# Minibinder edits against a Geobacter tetratricopeptide repeat protein

The target was a tetratricopeptide repeat protein from Geobacter.

Target sequence: MKRITDVPNTSKEMQKLYDKFWDESGDFRKLLPEIDAFLQKYPNYVEALVLKARSLMAIGRNNEALKCLKMAKRADRWRLIGRFDEAEIYLDKKKHEESVKVYVEAVKAYAVELKNGMDSYLLCCNSESKEKLKELTQQALADFFAQDEENKPFEKLLGNFMKMKDEFRDN

Starting binder: MKTEEEKRIEKAKKALKKAKKLLKEAKDPKSGGGKPDIGVLIDIELLLLYVVVVTNDVSVLKKAIRVRRKYDIFIEKLGFKQ

All structures and effects on binding described here were computed and scored, not measured in experiments.

## Ile38Val/Ile73Leu

Binder Ile38, in helix 2, rested on target Tyr121, and Ile73, in helix 3, on target Trp22 and Arg54. The mutant was superior by the score and became the template. Both new residues kept those partners, while binder Tyr50 gained target Phe154, Phe80 gained target Gln15, and Arg69 lost target Phe84. A subtly better hydrophobic fit may have been responsible.

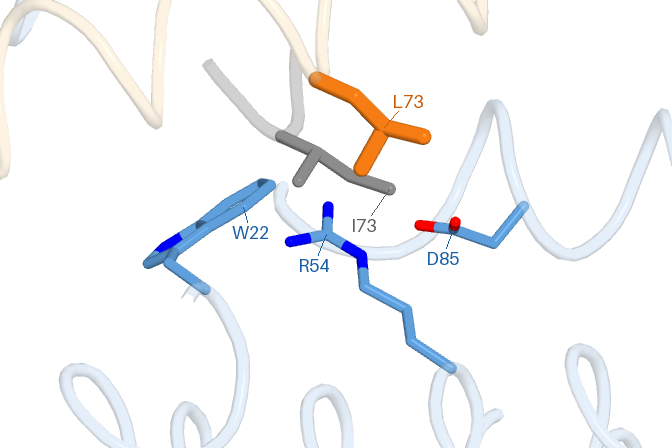
Ile73Leu beside target Trp22, Arg54 and Asp85, with the old side chain gray, the new orange and target residues blue. Throughout, dashed lines are the polar contacts of just the one model drawn; only those that persist from model to model count as bonds in the text.

## Glu45Ile/Arg66Asn

Binder Glu45, in helix 2, touched target Tyr110 and Leu114; Arg66, in helix 3, lay against target Leu91 and formed salt bridges with Glu88 and Asp92. Computed binding went down sharply, and no reliable pose emerged. Short, neutral asparagine could not replace those bridges, though Ile45 may have shared the blame.

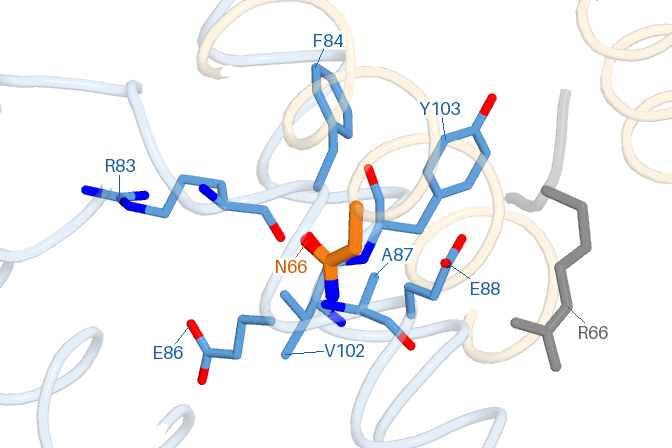
Arg66Asn overlaid on the template's pose, near target Phe84, Ala87 and Glu88.

## Leu49Gly/Leu73Val

Binder Leu49, in helix 2, met target Phe154, and Leu73 met target Trp22 and Arg54. This mutant was far inferior by the score, its placement uncertain. Both edits removed hydrophobic bulk and introduced poorer helix formers, either of which could have mattered.

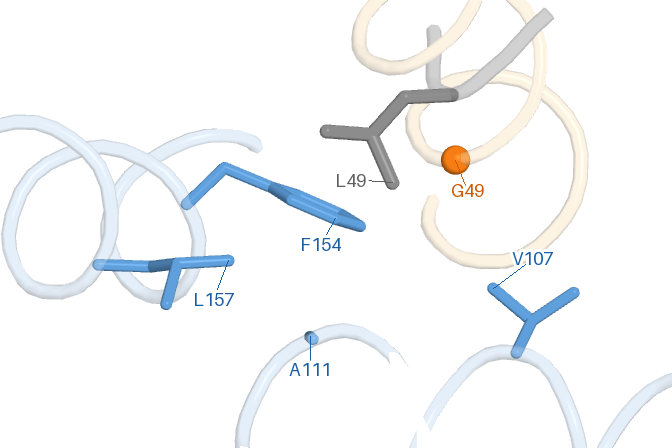
Leu49Gly with target Val107, Ala111, Phe154 and Leu157.

## Ala64Phe/Arg68Tyr

In binder helix 3, Ala64 sat against target Tyr103, and Arg68 lay along target Phe84, Tyr103 and Tyr110. Computed binding fell steeply, leaving no trustworthy model of the complex. Two added rings may have crowded an already aromatic surface.

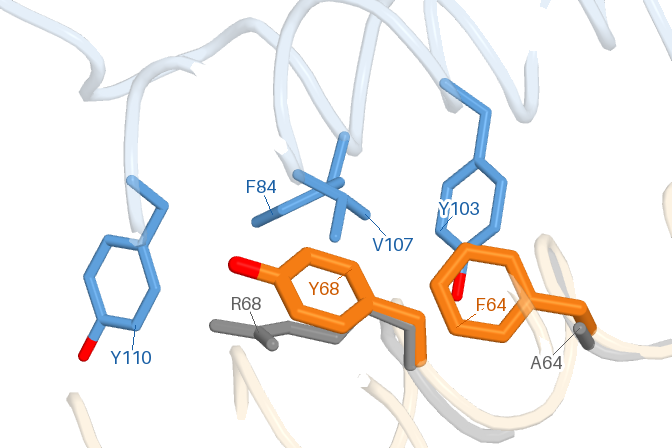
Ala64Phe/Arg68Tyr overlaid on the template's pose, with target Phe84, Tyr103 and Tyr110.

## Ile42Thr/Glu76Lys

Binder Ile42, in helix 2, had no consistent partner in the template, whereas Glu76, in helix 3, formed a salt bridge with target Arg54. The score rated the mutant much inferior, and its pose was unresolved. Turning attraction to Arg54 into repulsion was the likelier cause.

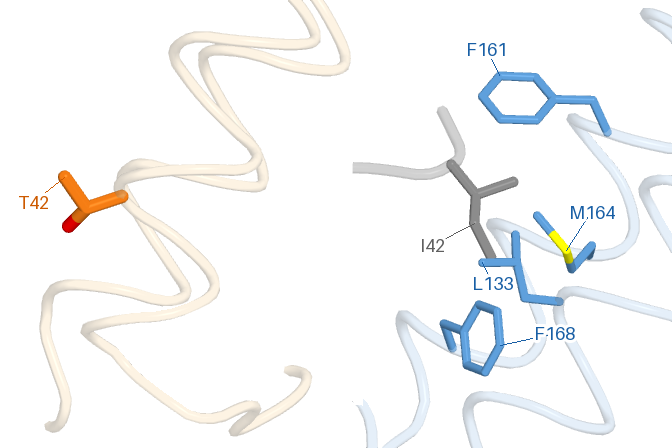
Ile42Thr overlaid on the template's pose, near target Leu133, Phe161 and Met164.

## Lys18Gln/Tyr50Phe

Binder Lys18, in helix 1, grazed target Met162, and Tyr50, in helix 2, contacted target Phe154, Glu155 and Leu158. Computed binding was essentially unchanged, so the template stayed. In a shifted pose, Gln18 had no stable partner and Phe50 kept only Phe154, suggesting that the tyrosine hydroxyl added little.

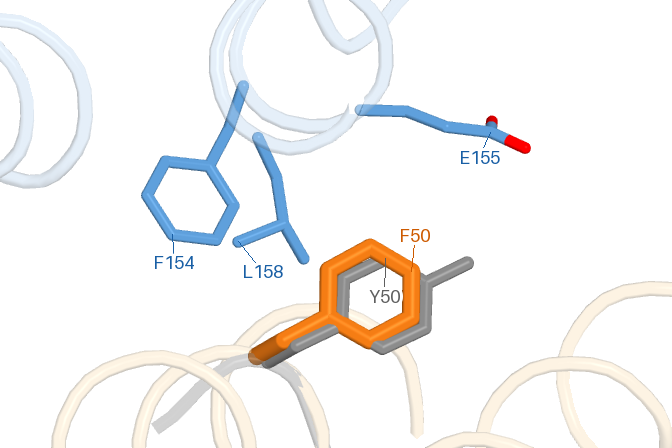
Tyr50Phe with target Phe154, Glu155 and Leu158.

## Leu48Phe/Glu76Pro

Binder Leu48, in helix 2, only brushed target Tyr103, while Glu76 paired with target Arg54. The mutant proved greatly inferior by the score and could not be placed reliably. Proline removed the charge and probably distorted helix 3; the larger Phe48 may also have fitted poorly.

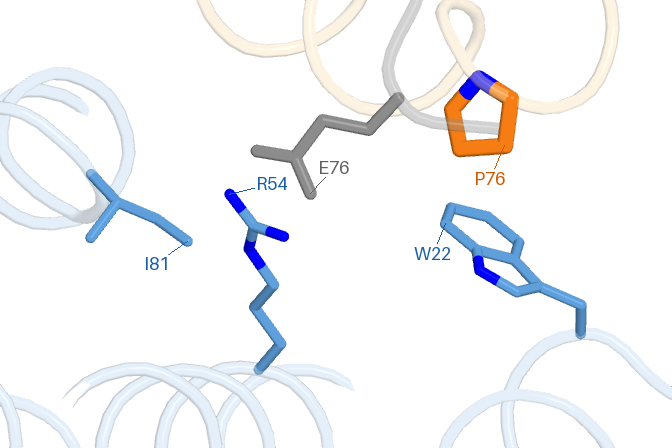
Glu76Pro overlaid on the template's pose, with target Trp22, Arg54 and Ile81.

## Glu45Ile/Leu49Met

These helix 2 edits replaced binder Glu45, which touched target Tyr110 and Leu114, and Leu49, which touched target Phe154. Computed binding went far down, with no dependable pose. Methionine is usually a mild substitute for leucine, so suspicion fell on Ile45, now present in two poor mutants, though never tested alone.

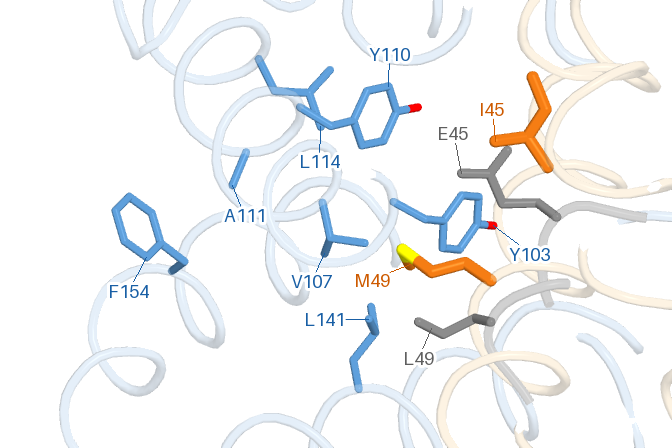
Glu45Ile/Leu49Met with target Tyr110, Leu114 and Phe154.

## Arg68Tyr/Arg69Tyr

Binder Arg68 lay on target Phe84, Tyr103 and Tyr110. Its helix 3 neighbor Arg69 touched target Met57 and formed salt bridges with Asp85 and Glu88, despite the nearby positive charge of target Arg54. By the score the mutant was far inferior, and its binding mode was uncertain. Tyrosine at 69 could not balance the acids, and at 68 it may again have been too bulky.

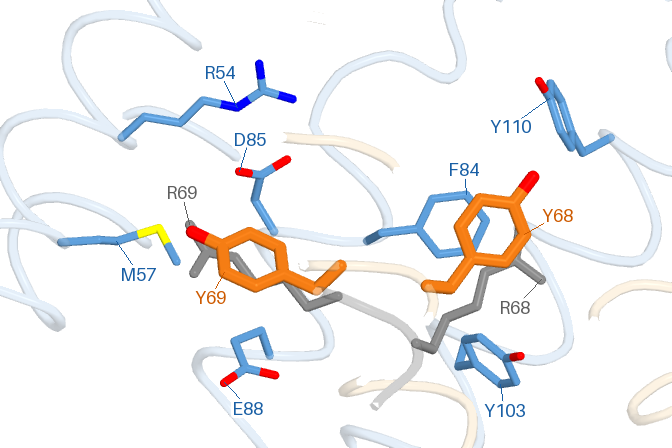
Arg68Tyr/Arg69Tyr with target Phe84, Asp85, Glu88 and Tyr103.

## Ile65Thr/Arg66Asp

Binder Ile65, in helix 3, nestled among target Ala87, Glu88, Leu91, Ser99, Val100 and Tyr103, while Arg66 bridged to target Glu88 and Asp92. A large drop in computed binding followed, without a credible pose. The likely costs were a hydroxyl in a mostly nonpolar pocket and an acid facing two acids.

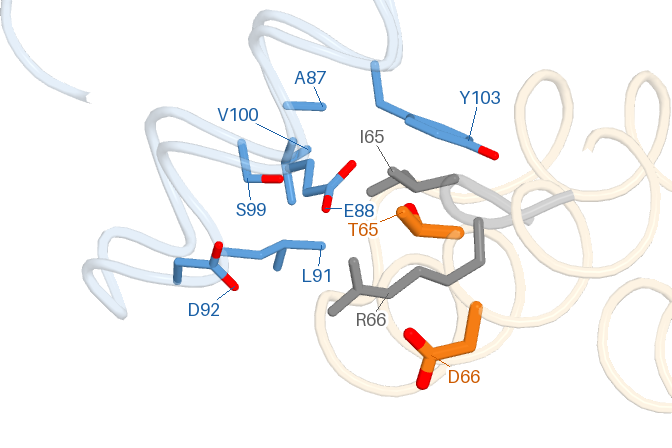
Ile65Thr/Arg66Asp with target Glu88, Leu91, Asp92 and Tyr103.

## Lys11Leu/Leu78Phe

Binder Lys11, in helix 1, formed a salt bridge with target Glu155; Leu78, in helix 3, made no lasting target contact. The mutant scored about level with the template, which was retained. The pose moved: Leu11 and binder Lys14 met target Glu150, Leu49 reached target Ala111, and Phe78 stayed unengaged. The bridge seemed dispensable, or the new contacts offset its loss.

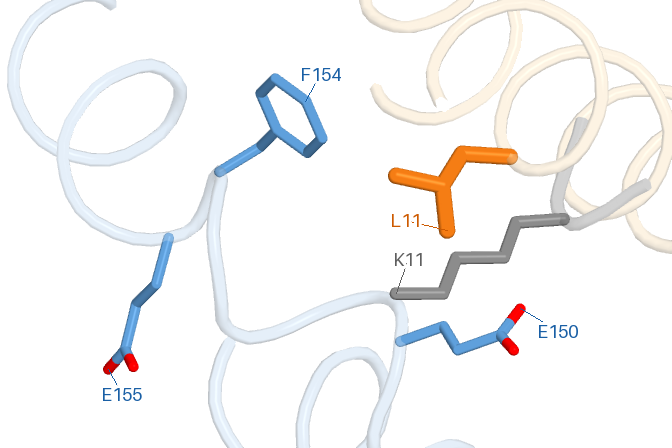
Lys11Leu with target Glu150, Phe154 and Glu155.

## Ile65Val/Phe80His

Binder Ile65 filled the pocket around target Leu91 and Tyr103, and Phe80, at the end of helix 3, touched target Gln15, Tyr18 and Trp22. Computed binding went up, making this mutant the template.

In the adjusted pose, Val65 kept target Ala87, Glu88, Leu91 and Tyr103 but released Ser99 and Val100. His80 lay against Tyr18 and made a hydrogen bond to Gln15 involving the backbone. Binder Arg66 no longer packed against target Glu88, nor Arg68 against Tyr110. Valine kept the pocket nonpolar and histidine may have suited the polar rim, but their contributions were inseparable.

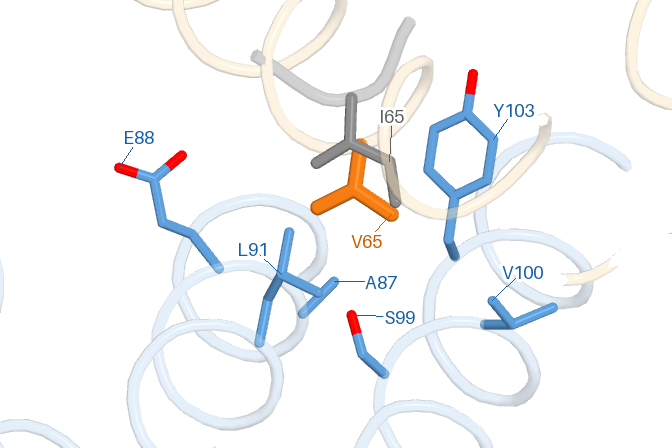
Ile65Val with target Ala87, Glu88, Leu91 and Tyr103.

## Arg68Met/His80Asp

Binder Arg68 now rested on target Phe84 and Tyr103, and His80 engaged target Gln15 and Tyr18. The pair was inferior by the score. Met68 kept both aromatic partners. Asp80 hydrogen-bonded to Gln15 but traded Tyr18 for target Trp22 and sat near target Asp19, so charge repulsion plausibly contributed.

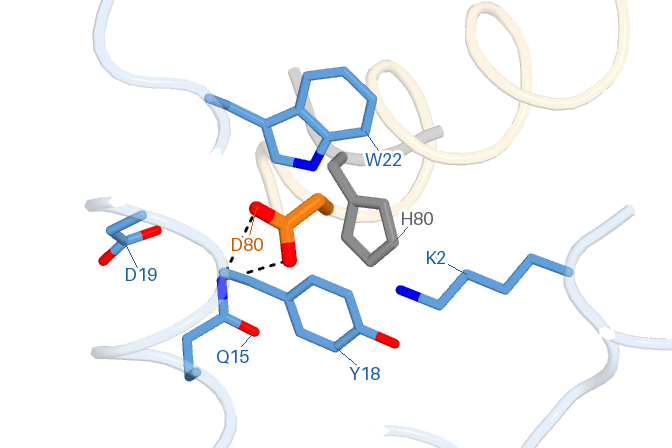
His80Asp with target Gln15, Tyr18, Asp19 and Trp22.

## Lys62Ala/Arg68Gln

In binder helix 3, Lys62 leaned on target Leu91 and His96, and Arg68 on target Phe84 and Tyr103. Computed binding rose, and both edits entered the template. The pose shifted, with Ala62 just skimming target Leu91 and Val100. Gln68 kept both rings and added a hydrogen bond to Tyr103, something methionine had not provided. That bond may have helped, as might removing the long lysine.

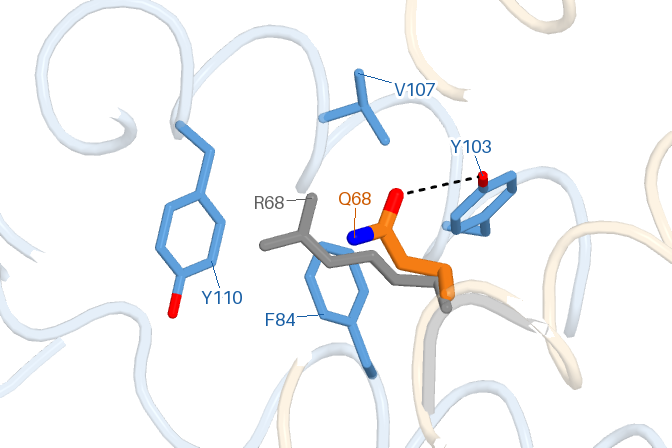
Arg68Gln with target Phe84, Tyr103, Val107 and Tyr110.

## Arg69Tyr/Glu76Trp

Binder Arg69 touched target Met57 and Phe84 and bridged to Asp85 and Glu88, while Glu76 bridged to target Arg54. The score placed this mutant far below the template.

In an altered pose, Tyr69 still touched Met57, Asp85 and Glu88, and Trp76 spread over target Tyr18, Phe21, Trp22, Leu51 and Arg54. Binder Glu45 gained a hydrogen bond to target Tyr110, but Leu73 lost Trp22 and binder Glu4 approached the like-charged target Glu150. The added packing apparently could not repay the lost salt bridges.

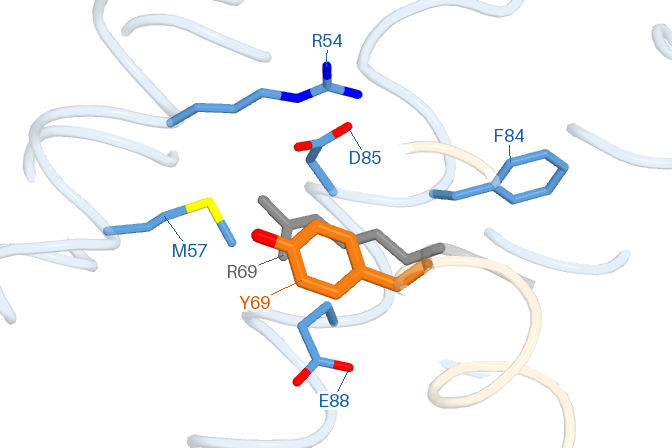
Arg69Tyr with target Arg54, Met57, Asp85 and Glu88.

## Leu49Ile/Val53Gly

In binder helix 2, Leu49 now contacted target Phe161, and Val53 lightly touched target Leu157. Computed binding held roughly steady, and the template stood. After a shift, Ile49 met target Phe144, Gly53 grazed it, and binder Leu46 took over Phe161. This hydrophobic face seemed able to exchange partners at little cost.

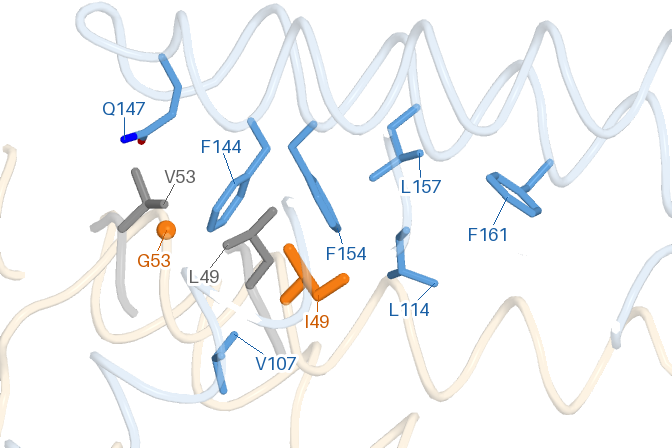
Leu49Ile/Val53Gly with target Phe144, Phe154, Leu157 and Phe161.

## Lys11Leu/Leu61Trp

Binder Lys11 had no regular partner in this template, and Leu61, in helix 3, sat on target Val100. Computed binding went down. Leu11 remained unengaged, while Trp61 reached both Val100 and target Val104. As the pose moved, binder His80 gained target Trp22, but Val58 lost target His96 and Gln68 lost its hydrogen bond to Tyr103. Since Lys11Leu had been tolerated earlier, the large indole probably displaced the helix.

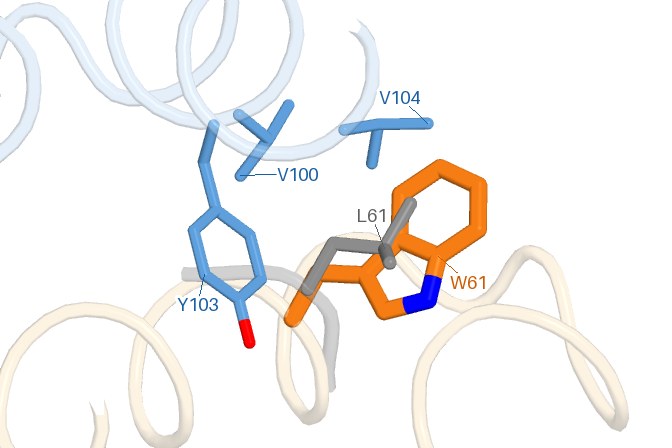
Leu61Trp with target Val100, Tyr103 and Val104.

## Lys35Leu/Leu49Lys

Binder Lys35, in the loop before helix 2, lacked a persistent contact, and Leu49 lay on target Phe161. The mutant was neither superior nor inferior by the score and was not adopted. The binder resettled with Leu35 on target Tyr121 and Lys49 on target Phe154, while His80 gained hydrogen bonds to target Gln15 and Asp19 and contact with Trp22. Lysine's long carbon chain may have stood in for leucine.

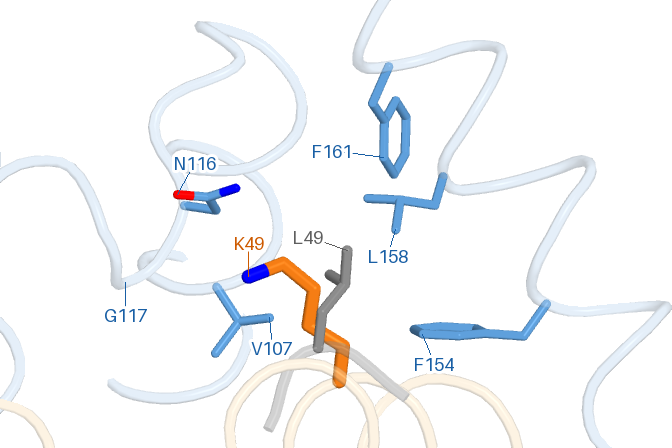
Lys35Leu/Leu49Lys at binder position 49, with target Val107, Phe154 and Phe161.

## The best design

The best design carried Ile38Val, Lys62Ala, Ile65Val, Arg68Gln, Ile73Leu and Phe80His. It was far superior to the start by the score, and its interface was predicted with confidence.

Final binder: MKTEEEKRIEKAKKALKKAKKLLKEAKDPKSGGGKPDVGVLIDIELLLLYVVVVTNDVSVLAKAVRVQRKYDLFIEKLGHKQ

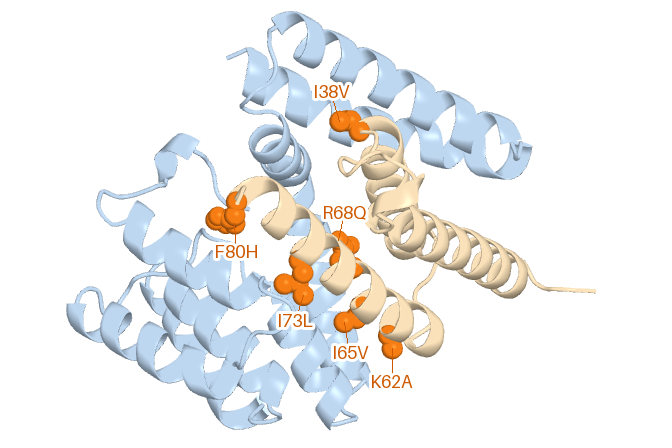
The final complex, with the target pale blue, the binder pale orange and side chains differing from the start as orange spheres.

## What the predictions favored

Binder helix 3 carried most of the interface, and the predictions favored preserving its charge pattern: Arg66 facing target Glu88 and Asp92, Arg69 facing Asp85 and Glu88, and Asp72 and Glu76 facing Arg54. Every mutant that replaced Arg66, Arg69 or Glu76 was far inferior, although each carried a second edit.

Around those charges, they favored modest nonpolar side chains: binder Leu61 on target Val100, Ala64 on Tyr103, Val65 between Leu91 and Tyr103, and Leu73 on Trp22, with alanine sufficient at 62. Neutral polar residues suited binder 68, where glutamine bonded to target Tyr103, and 80, where histidine met target Gln15 and Tyr18.

Helix 2 supplied a hydrophobic flank, with binder Val52 on target Tyr103, Val104 and Val107, and Leu46, Leu47, Leu49 and Tyr50 on target Leu141, Phe144, Phe161 and Phe154, respectively. Its contacts shifted readily, and position 49 accepted isoleucine or lysine in the final template, though glycine and methionine appeared in poor mutants earlier.

With the caution that edits always came in pairs, the predictions argued against large rings at binder 61, 64 and 68, threonine at 65, isoleucine at 45, an acid at 80, and above all trading helix 3 salt bridges for more packing.